Student: An arginine on one strand of the target, the PqqA binding protein from Alphaproteobacteria, sits among acidic side chains of this nanobody.

The target sequence is: MRCALVPARRALLCLCVAGHDPAGRLRAGNRRVTTESAVPAFRRGAKFRFDAVRDAWVLLAPEKLFMPDEIAVEILKLIDGTRSIDAIVDDLAARFEAPRDMIATDVVAALEDLATRGTLTLAEPS

The starting nanobody is: EVQLVESGGGVVQPGGSLRLSCAASGFISSLDDMYWYRQAAGIERELIASILNGDFPAYVDSVKGRFTISRDNSENTMYLQMNSLRAEDTGLYYCAAEDDSSSYRGSAADYWGQGTLVTVSS

Co-folded model of the target and the binder:
Amino acid sequence: MRCALVPARRALLCLCVAGHDPAGRLRAGNRRVTTESAVPAFRRGAKFRFDAVRDAWVLLAPEKLFMPDEIAVEILKLIDGTRSIDAIVDDLAARFEAPRDMIATDVVAALEDLATRGTLTLAEPS
Amino acid sequence: EVQLVESGGGVVQPGGSLRLSCAASGFISSLDDMYWYRQAAGIERELIASILNGDFPAYVDSVKGRFTISRDNSENTMYLQMNSLRAEDTGLYYCAAEDDSSSYRGSAADYWGQGTLVTVSS
């Protein structure tokens, strides 16, 4: 995964979003085509919160704690169960200096990884 | 209603150890995230340790390596094992908990105990 980090308002980048769980590395196979119309939502039992002792955002699941990197945190803050990936990408593109198509690619990859880890769902609207 | 009661405080010499307990009663199945705070005289209460989802302890630097938080769900009790105590550890120690239904509330805990006093002095 290639990452580019730019400071301040230009810092959107490479979202090394998967955390460092070796069992949670990306897996080929069973990949579904995720469209920007999909709506991410946290699964039951998953919780995204700030942990003041760690001074960091954490993503909790029943038997795992993930520490998303700075940019994955910004994606996760936008997950409300009603906002589509398209809306998330638009929000990030309005705040960061990076091509929208690069942001969209990174956001989809991050959300697919988190869904594979069982922390969120990616539902298409009916 | 959830109630939290701390115990185990006392007077101890520097280098000594104490184990604090925080007994929870009431509807506690939603209390996954719990904390220890302390307050020295004239200072704001400070967060010193957390245990998230009952399994993931964390500590601020000033107590890391000396304090151990744990939780016994069969007794509905959280513990703080304090070793290598120093005079600056003197203060009133509180346990606190967040209601799981309000997990995005910010920094303030929903439930607090009354505190137990720890004095580290010769």
């Amino acid at each position: 995964m290639r990452c580019a980090l730019v400071p301040a308002r230009r810092a959107l980048l490479c979202l090394c979003v998967a955390g460092h769980d070796p069992a949670g590395r990306l897996r080929a196979g069973n990949r579904r085509v995720t469209t920007e119309s999909a709506v991410p939502a946290f699964r039951r039992g998953a919780k995204f919160r700030f942990d003041a002792v760690r001074d960091a955002w954490v993503l909790l699941a029943p038997e795992k704690l993930f520490m998303p990197d700075e940019i994955a945190v910004e994606i996760l803050k936008l997950i409300d169960g009603t906002r589509s990936i398209d809306a998330i990408v638009d929000d990030l593109a309005a705040r960061f200096e990076a091509p929208r198509d690069m942001i969209a690619t990174d956001v989809v990859a991050a959300l697919e990884d988190l869904a594979t880890r069982g922390t969120l769902t990616l539902a298409e609207p009916s | 209603e959830v109630q939290l009661v701390e115990s185990g405080g006392g007077v101890v010499q520097p280098g000594g150890s104490l184990r604090l307990s925080c007994a929870a009663s009431g509807f506690i199945s939603s209390l996954d995230d719990m904390y220890w705070y302390r307050q020295a005289a004239g200072i704001e209460r400070e967060l010193i340790a957390s245990i998230l989802n009952g399994d993931f302890p964390a500590y601020v630097d000033s107590v890391k390596g000396r304090f151990t938080i744990s939780r016994d769900n069969s007794e509905n009790t959280m513990y703080l094992q304090m070793n290598s105590l120093r005079a600056e550890d003197t203060g009133l120690y509180y346990c606190a908990a967040e209601d799981d239904s309000s997990s995005y509330r910010g920094s303030a805990a929903d439930y607090w105990g009354q505190g137990t006093l720890v004095t580290v002095s010769s």

How do they meet?

Tutor: All structures here are predicted, and every verdict on binding is computed from their interfaces rather than measured. Numbering runs sequentially along each chain, without an antibody scheme. That arginine is target Arg49, which forms salt bridges with binder Asp33 and Glu98 and a hydrogen bond with binder Tyr35. Target Lys47 pairs with binder Asp33 and Asp100. The binder's CDR2 lies against the target's Asp51, Val53, Arg54, Leu60 and Glu63 to Leu65.

Student: What does Asn53Gly/Ser103Pro do to the binder?

Tutor: It ranks worse than the start. Asn53, in CDR2, rests on target Leu60, while Ser103, in CDR3, only grazes target Lys47 and Arg49. The mutant has no reliable placement, so its contacts cannot tell us which substitution is responsible.

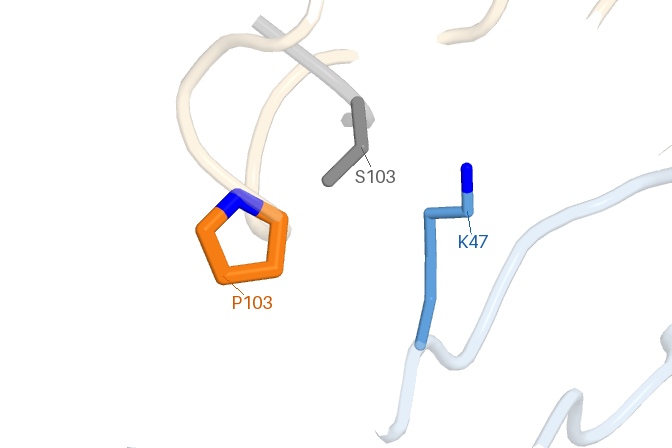
Ser103Pro is overlaid on the earlier pose near target Lys47, with the old side chain gray, the new one orange and the target blue. Only one of the repeated predictions is pictured each time, with dashes for its possible hydrogen bonds; the description keeps to bonds found in a majority of the models.

Student: And Ser50Met, in CDR2?

Tutor: Predicted affinity falls sharply. Ser50 sits against target Val53, and with methionine there is no trustworthy pose. The long side chain may not fit this space.

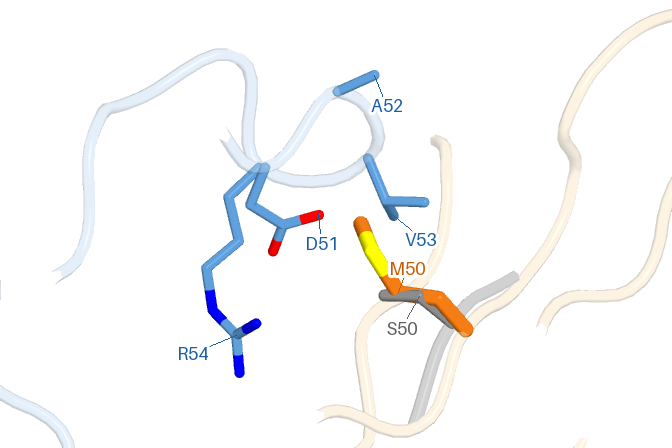
Ser50Met is overlaid on the earlier pose beside target Asp51, Ala52, Val53 and Arg54.

Student: What about Ser50Asn?

Tutor: This is a better predicted binder and becomes the running best. Asn50 keeps the contact with target Val53 and adds a hydrogen bond to target Asp51, while the backbone of binder Phe56 gains one to target Arg54. The amide probably reaches a polar partner that serine is too short for.

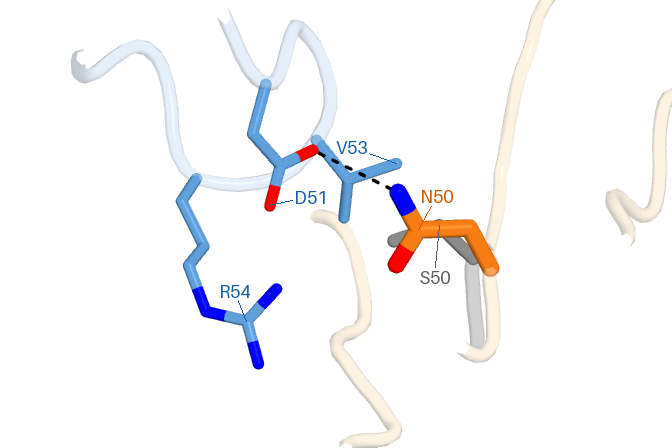
Ser50Asn appears with target Asp51, Val53 and Arg54.

Student: How does Gly106Met fare in CDR3?

Tutor: It ranks about level and is not kept. Gly106 skims target Arg49, whereas methionine lies against target Trp57. Binder Ser103 also picks up contacts with target Phe42, Ala46 and Phe48. The contacts do not explain why these additions bring no benefit.

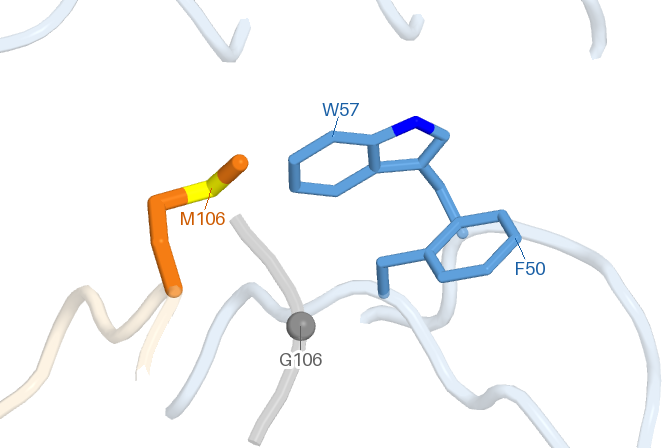
Gly106Met is shown with target Phe50 and Trp57.

Student: What happens with Asn50Ile/Phe56Gly?

Tutor: A large predicted loss, with no dependable pose. Isoleucine cannot make Asn50's hydrogen bond to target Asp51, and glycine removes the CDR2 ring that lies along target Glu63, Lys64 and Leu65. Either or both could matter.

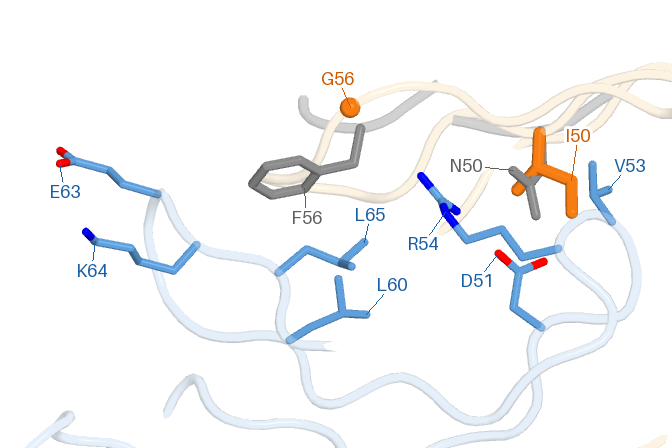
Asn50Ile/Phe56Gly is overlaid on the earlier pose near target Asp51, Val53 and Glu63 to Leu65.

Student: And Ser101Lys/Ser103Pro, both in CDR3?

Tutor: That mutant comes out ahead in the prediction, and both substitutions carry forward. Neither serine has a steady target contact in the running best, and Lys101 makes none either. Pro103, however, settles against target Phe42, and binder Tyr104 gains a hydrogen bond to that residue's backbone and packing with target Asp80. Binder Leu52 lets go of target Asp51. Proline may stiffen the loop in a useful shape, though its effect is not isolated, and it did not rescue the earlier mutant carrying Gly53.

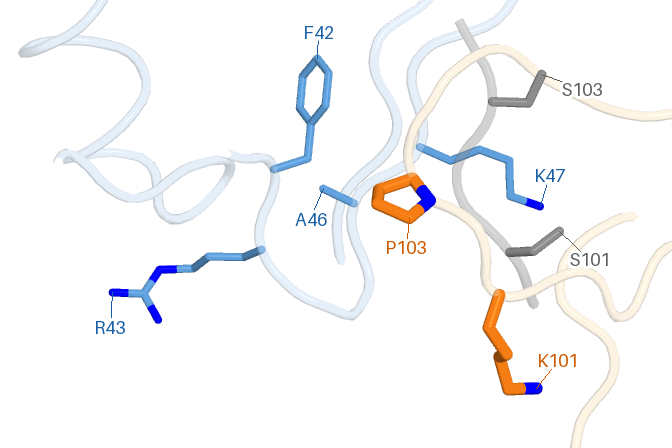
Ser101Lys/Ser103Pro appears near target Phe42, Arg43, Ala46 and Lys47, with the old binder overlaid on the new pose.

Student: What of Asp55Glu/Arg105Gly/Gly106Ser?

Tutor: Predicted affinity rises, making this the running best. In CDR2, Asp55 has no steady partner, but the longer Glu55 leans on target Glu63. In CDR3, Arg105 only brushes target Arg49, whereas Gly105 hydrogen-bonds to it through the backbone. Position 106 stays in faint contact with that arginine. Removing a positive charge beside it plausibly helps, but the three substitutions cannot be separated.

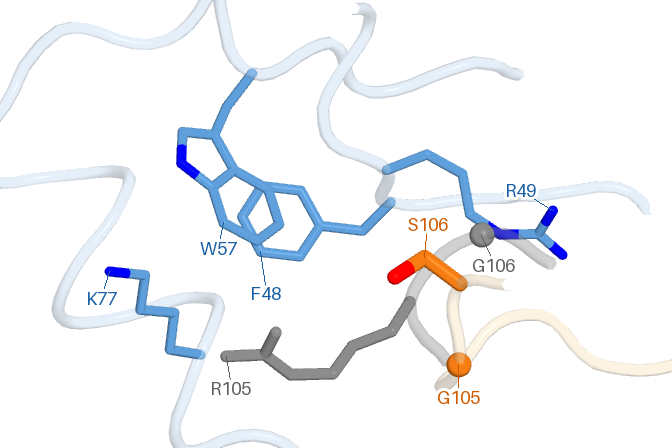
Arg105Gly/Gly106Ser is shown with target Phe48, Arg49, Trp57 and Lys77.

Student: How about Ala58Met/Tyr104Trp?

Tutor: It ranks far worse, and the binder docks differently. Ala58, in CDR2, sits against target Val53 and Arg54, while Met58 ends up at target Ala61, Pro62 and Lys64. Tyr104 covers target Phe42, Ile79 and Asp80, of which tryptophan retains only Asp80. The added bulk at one or both positions may be incompatible with the earlier arrangement.

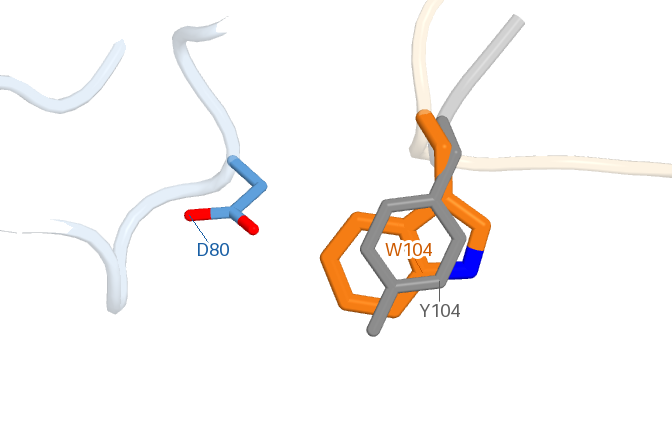
Tyr104Trp appears beside target Asp80, with the old binder overlaid on the new pose.

Student: And Asp33Ala/Asn53Leu/Tyr104Lys?

Tutor: It is a poorer predicted binder. In CDR1, Ala33 gives up the salt bridge to target Lys47, although binder Asp32 takes it over. Leu53 still touches target Leu60 but lacks Asn53's hydrogen bonds to target Lys47 and the Ala61 backbone. Lys104 hardly reaches target Phe42, leaving the tyrosine's patch, and binder Pro103 loses Phe42 too. Any of these could contribute.

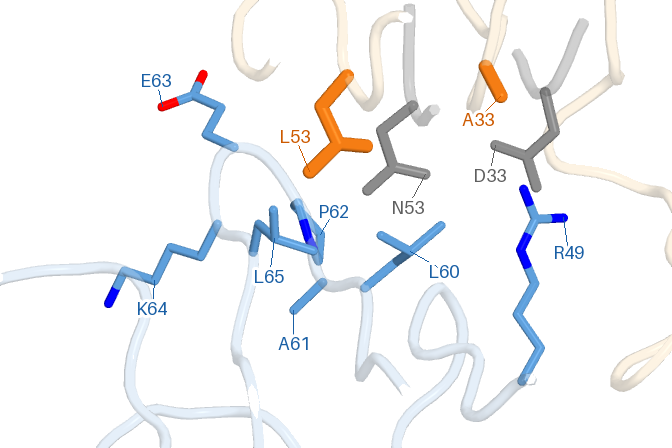
Asp33Ala/Asn53Leu is shown with target Arg49 and Leu60 to Leu65.

Student: What does the reversal Asn50Ser do alone?

Tutor: It comes out behind in the prediction. In the running best, Asn50 hydrogen-bonds to target Asp51 and Arg54, and serine keeps only the packing with target Val53. Binder Leu47 and Leu52 gain contacts with target Ala52 and Asp51, apparently without compensating. Asparagine is thus favored over serine in both directions.

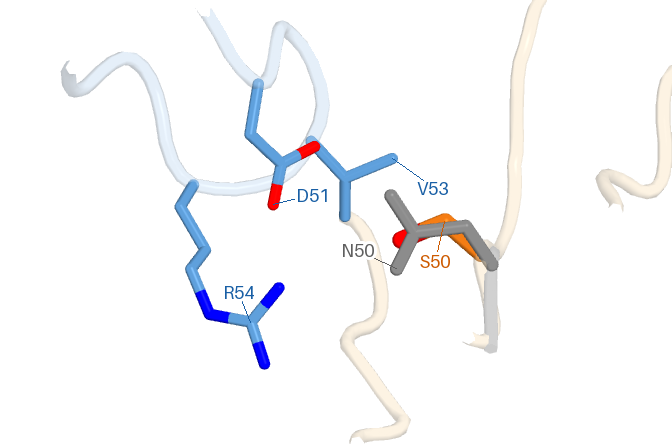
Asn50Ser appears with target Asp51, Val53 and Arg54.

Student: What comes of Asp100Trp/Tyr104Met?

Tutor: Predicted affinity is essentially unchanged, so the running best stands. Asp100, in CDR3, now only grazes target Lys47, while tryptophan spreads over target Lys47, Phe48 and Arg49. Met104 touches target Phe48 in place of the tyrosine's Phe42, Ile79 and Asp80. Gains and losses may cancel.

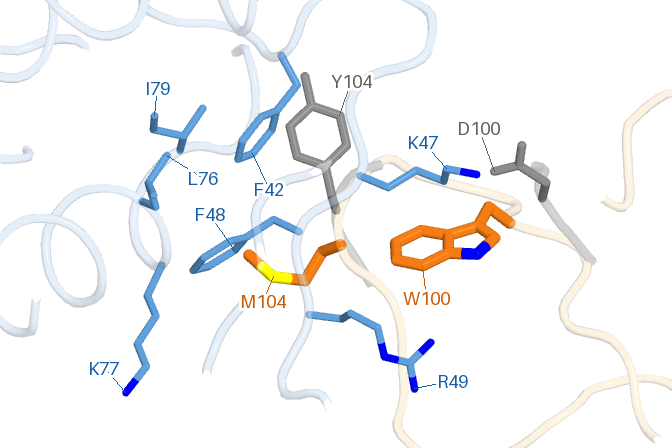
Asp100Trp/Tyr104Met is shown with target Phe42, Lys47, Phe48, Arg49 and Ile79.

Student: And Asn53Trp/Ala58Asp?

Tutor: This is a far poorer predicted binder. Trp53 lies against target Gly45, Lys47 and Leu60 but lacks asparagine's hydrogen bonds, and binder Glu55 loses target Glu63. Asp58 keeps alanine's packing and even adds a salt bridge to target Arg54. The lost bonds, or the cost of stripping water from a charge, may outweigh that addition.

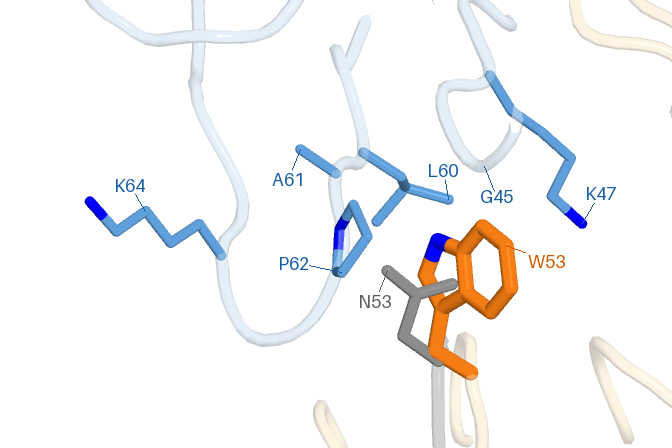
Asn53Trp appears among target Gly45, Lys47, Leu60 and Ala61.

Student: How does Asn50Ser/Asn53Gly/Pro103Ser do?

Tutor: It falls far behind in the prediction and cannot be placed with confidence. It removes both CDR2 amides that hydrogen-bond to the target, along with the proline that rests on target Phe42 and pairs backbone to backbone with target Phe48. Both loops probably lose support at once.

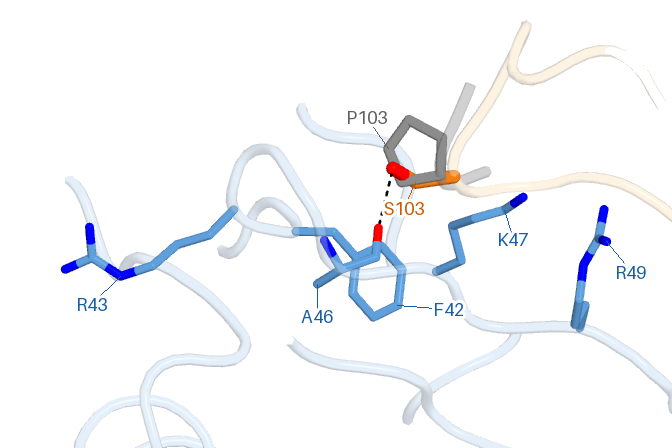
Pro103Ser is shown with target Phe42, Arg43, Ala46, Lys47 and Arg49.

Student: What about Asn53Asp/Phe56Asp/Asp100Trp?

Tutor: Predicted affinity drops steeply, and no convincing pose emerges. Aspartate cannot donate a side-chain hydrogen bond as Asn53 can, or replace Phe56's broad packing, and it brings negative charge near target Glu63. Since Trp100 appeared in a mutant that held level, the CDR2 substitutions are the likelier cause.

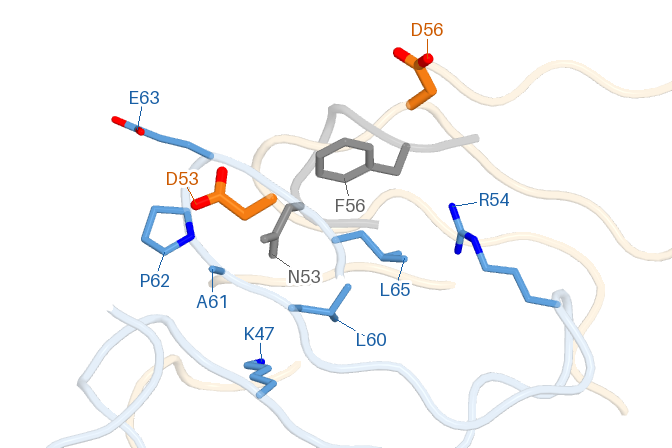
Asn53Asp/Phe56Asp appears with target Lys47, Arg54, Leu60, Glu63 and Leu65.

Student: And Asn50Ser/Asn53Gly?

Tutor: It ranks far worse. Ser50 only skims the asparagine's target partners Asp51, Val53 and Arg54, and Gly53 holds none of target Lys47, Leu60 or Ala61. Binder Phe56 also loses its backbone bond to target Arg54. Asn50Ser alone costs less, which suggests that Asn53 makes a contribution of its own.

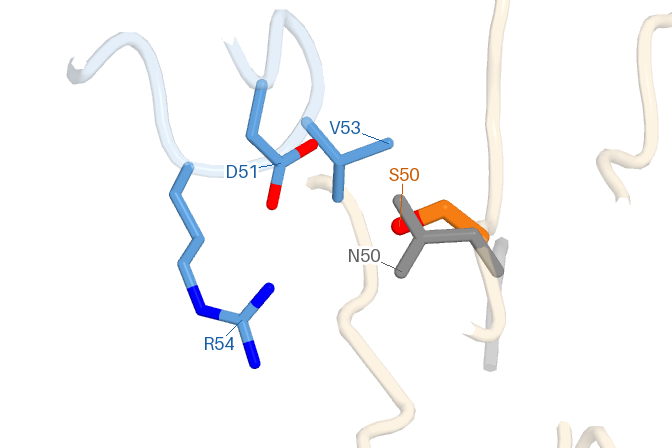
Asn50Ser is drawn beside target Asp51, Val53 and Arg54.

Student: What does Phe56Leu/Ser102Asn/Ser106Gly give?

Tutor: A heavy predicted loss, without a reliable pose. In the running best, Phe56 covers target Glu63 to Leu65, Ser102 bonds to target Arg49 through its backbone, and Ser106 scarcely meets that arginine. Earlier designs tolerate Gly106, so suspicion falls on the missing ring or on Asn102.

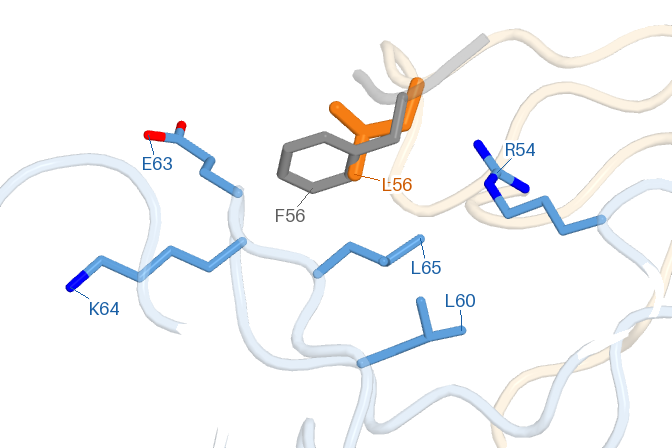
Phe56Leu is shown with target Arg54, Leu60 and Glu63 to Leu65.

Student: How about Phe56Gln/Pro103Trp?

Tutor: The mutant is a much poorer predicted binder, and its placement is uncertain. Glutamine puts a flexible polar chain where the ring lay along target Glu63 to Leu65. Tryptophan replaces a compact, rigid residue beside target Phe42 and may crowd it. Their shares of the loss are unknown.

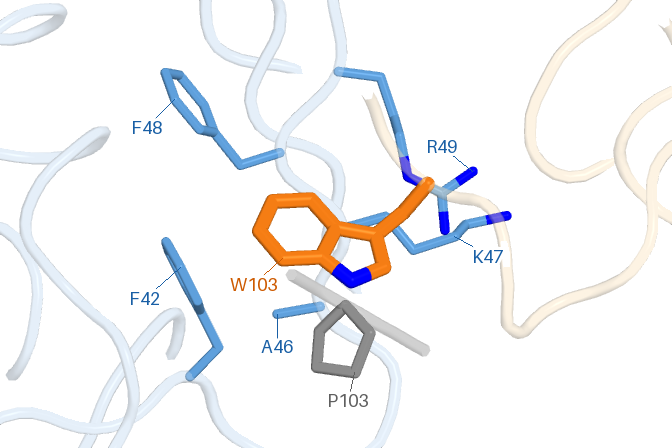
Pro103Trp is overlaid on the earlier pose near target Phe42 and Ala46 to Arg49.

Student: And Asn50Met/Phe56Arg/Asp100Asn?

Tutor: It comes out far behind in the prediction, again with no credible pose. Met50 forfeits the hydrogen bonds to target Asp51 and Arg54, and methionine there was already very damaging by itself. Arg56 trades the ring for a positive charge near target Lys64, while Asn100 alters only a faint contact with target Lys47. Methionine might be explanation enough.

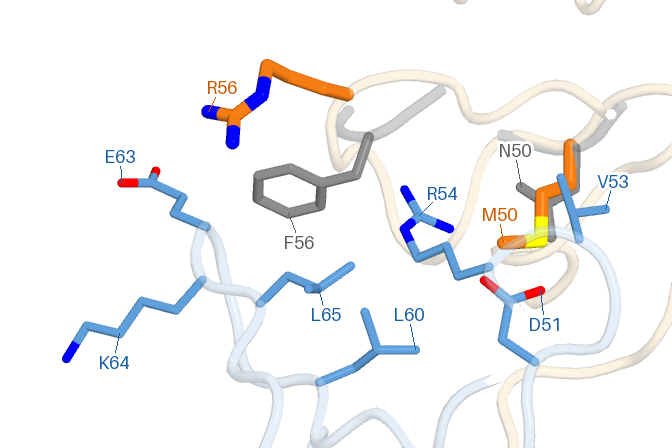
Asn50Met/Phe56Arg is overlaid on the earlier pose near target Asp51, Val53, Arg54 and Glu63 to Leu65.

Student: Which design is best overall?

Tutor: The one carrying Ser50Asn/Asp55Glu/Ser101Lys/Ser103Pro/Arg105Gly/Gly106Ser. It ranks far better than the start, with moderate confidence in its predicted interface.

Its sequence is: EVQLVESGGGVVQPGGSLRLSCAASGFISSLDDMYWYRQAAGIERELIANILNGEFPAYVDSVKGRFTISRDNSENTMYLQMNSLRAEDTGLYYCAAEDDKSPYGSSAADYWGQGTLVTVSS

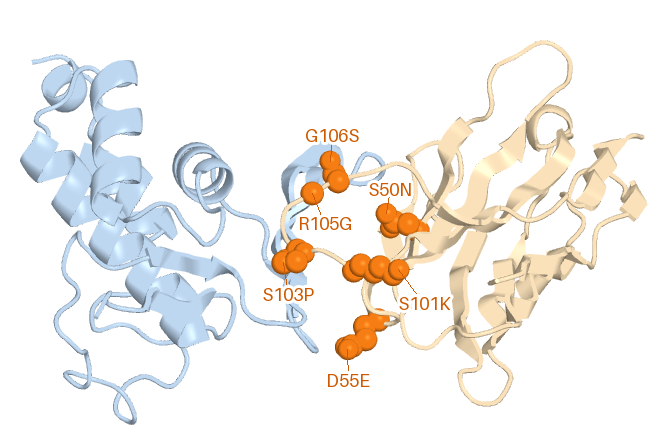
The whole final complex shows the target in pale blue and the binder in pale orange, with side chains that differ from the start as orange spheres.

Student: So what does this target want from a binder?

Tutor: The predictions favor compact hydrogen-bonding side chains in CDR2. The clearest case is binder Asn50, which links target Asp51 and Arg54, followed by binder Asn53, which reaches target Lys47 and the Ala61 backbone. They also appear to favor an aromatic Phe56 along target Glu63 to Leu65 and a small Ala58 against target Val53, although neither is changed alone.

In CDR3 they favor a loop with Pro103 on target Phe42 and the backbone of Ser102 and Gly105 offered to target Arg49, on evidence from combined substitutions. Binder Tyr104 covers target Phe42, Ile79 and Asp80, though methionine is tolerated there alongside Trp100. The acidic binder residues Asp33 and Glu98 complement target Lys47 and Arg49.

The predictions argue against methionine at binder position 50 and, less directly, against replacing Asn53, removing the ring at 56, or putting bulk or charge at 58. Extra packing or a new salt bridge does not guarantee a predicted gain, especially when the CDR2 hydrogen bonds are given up for it.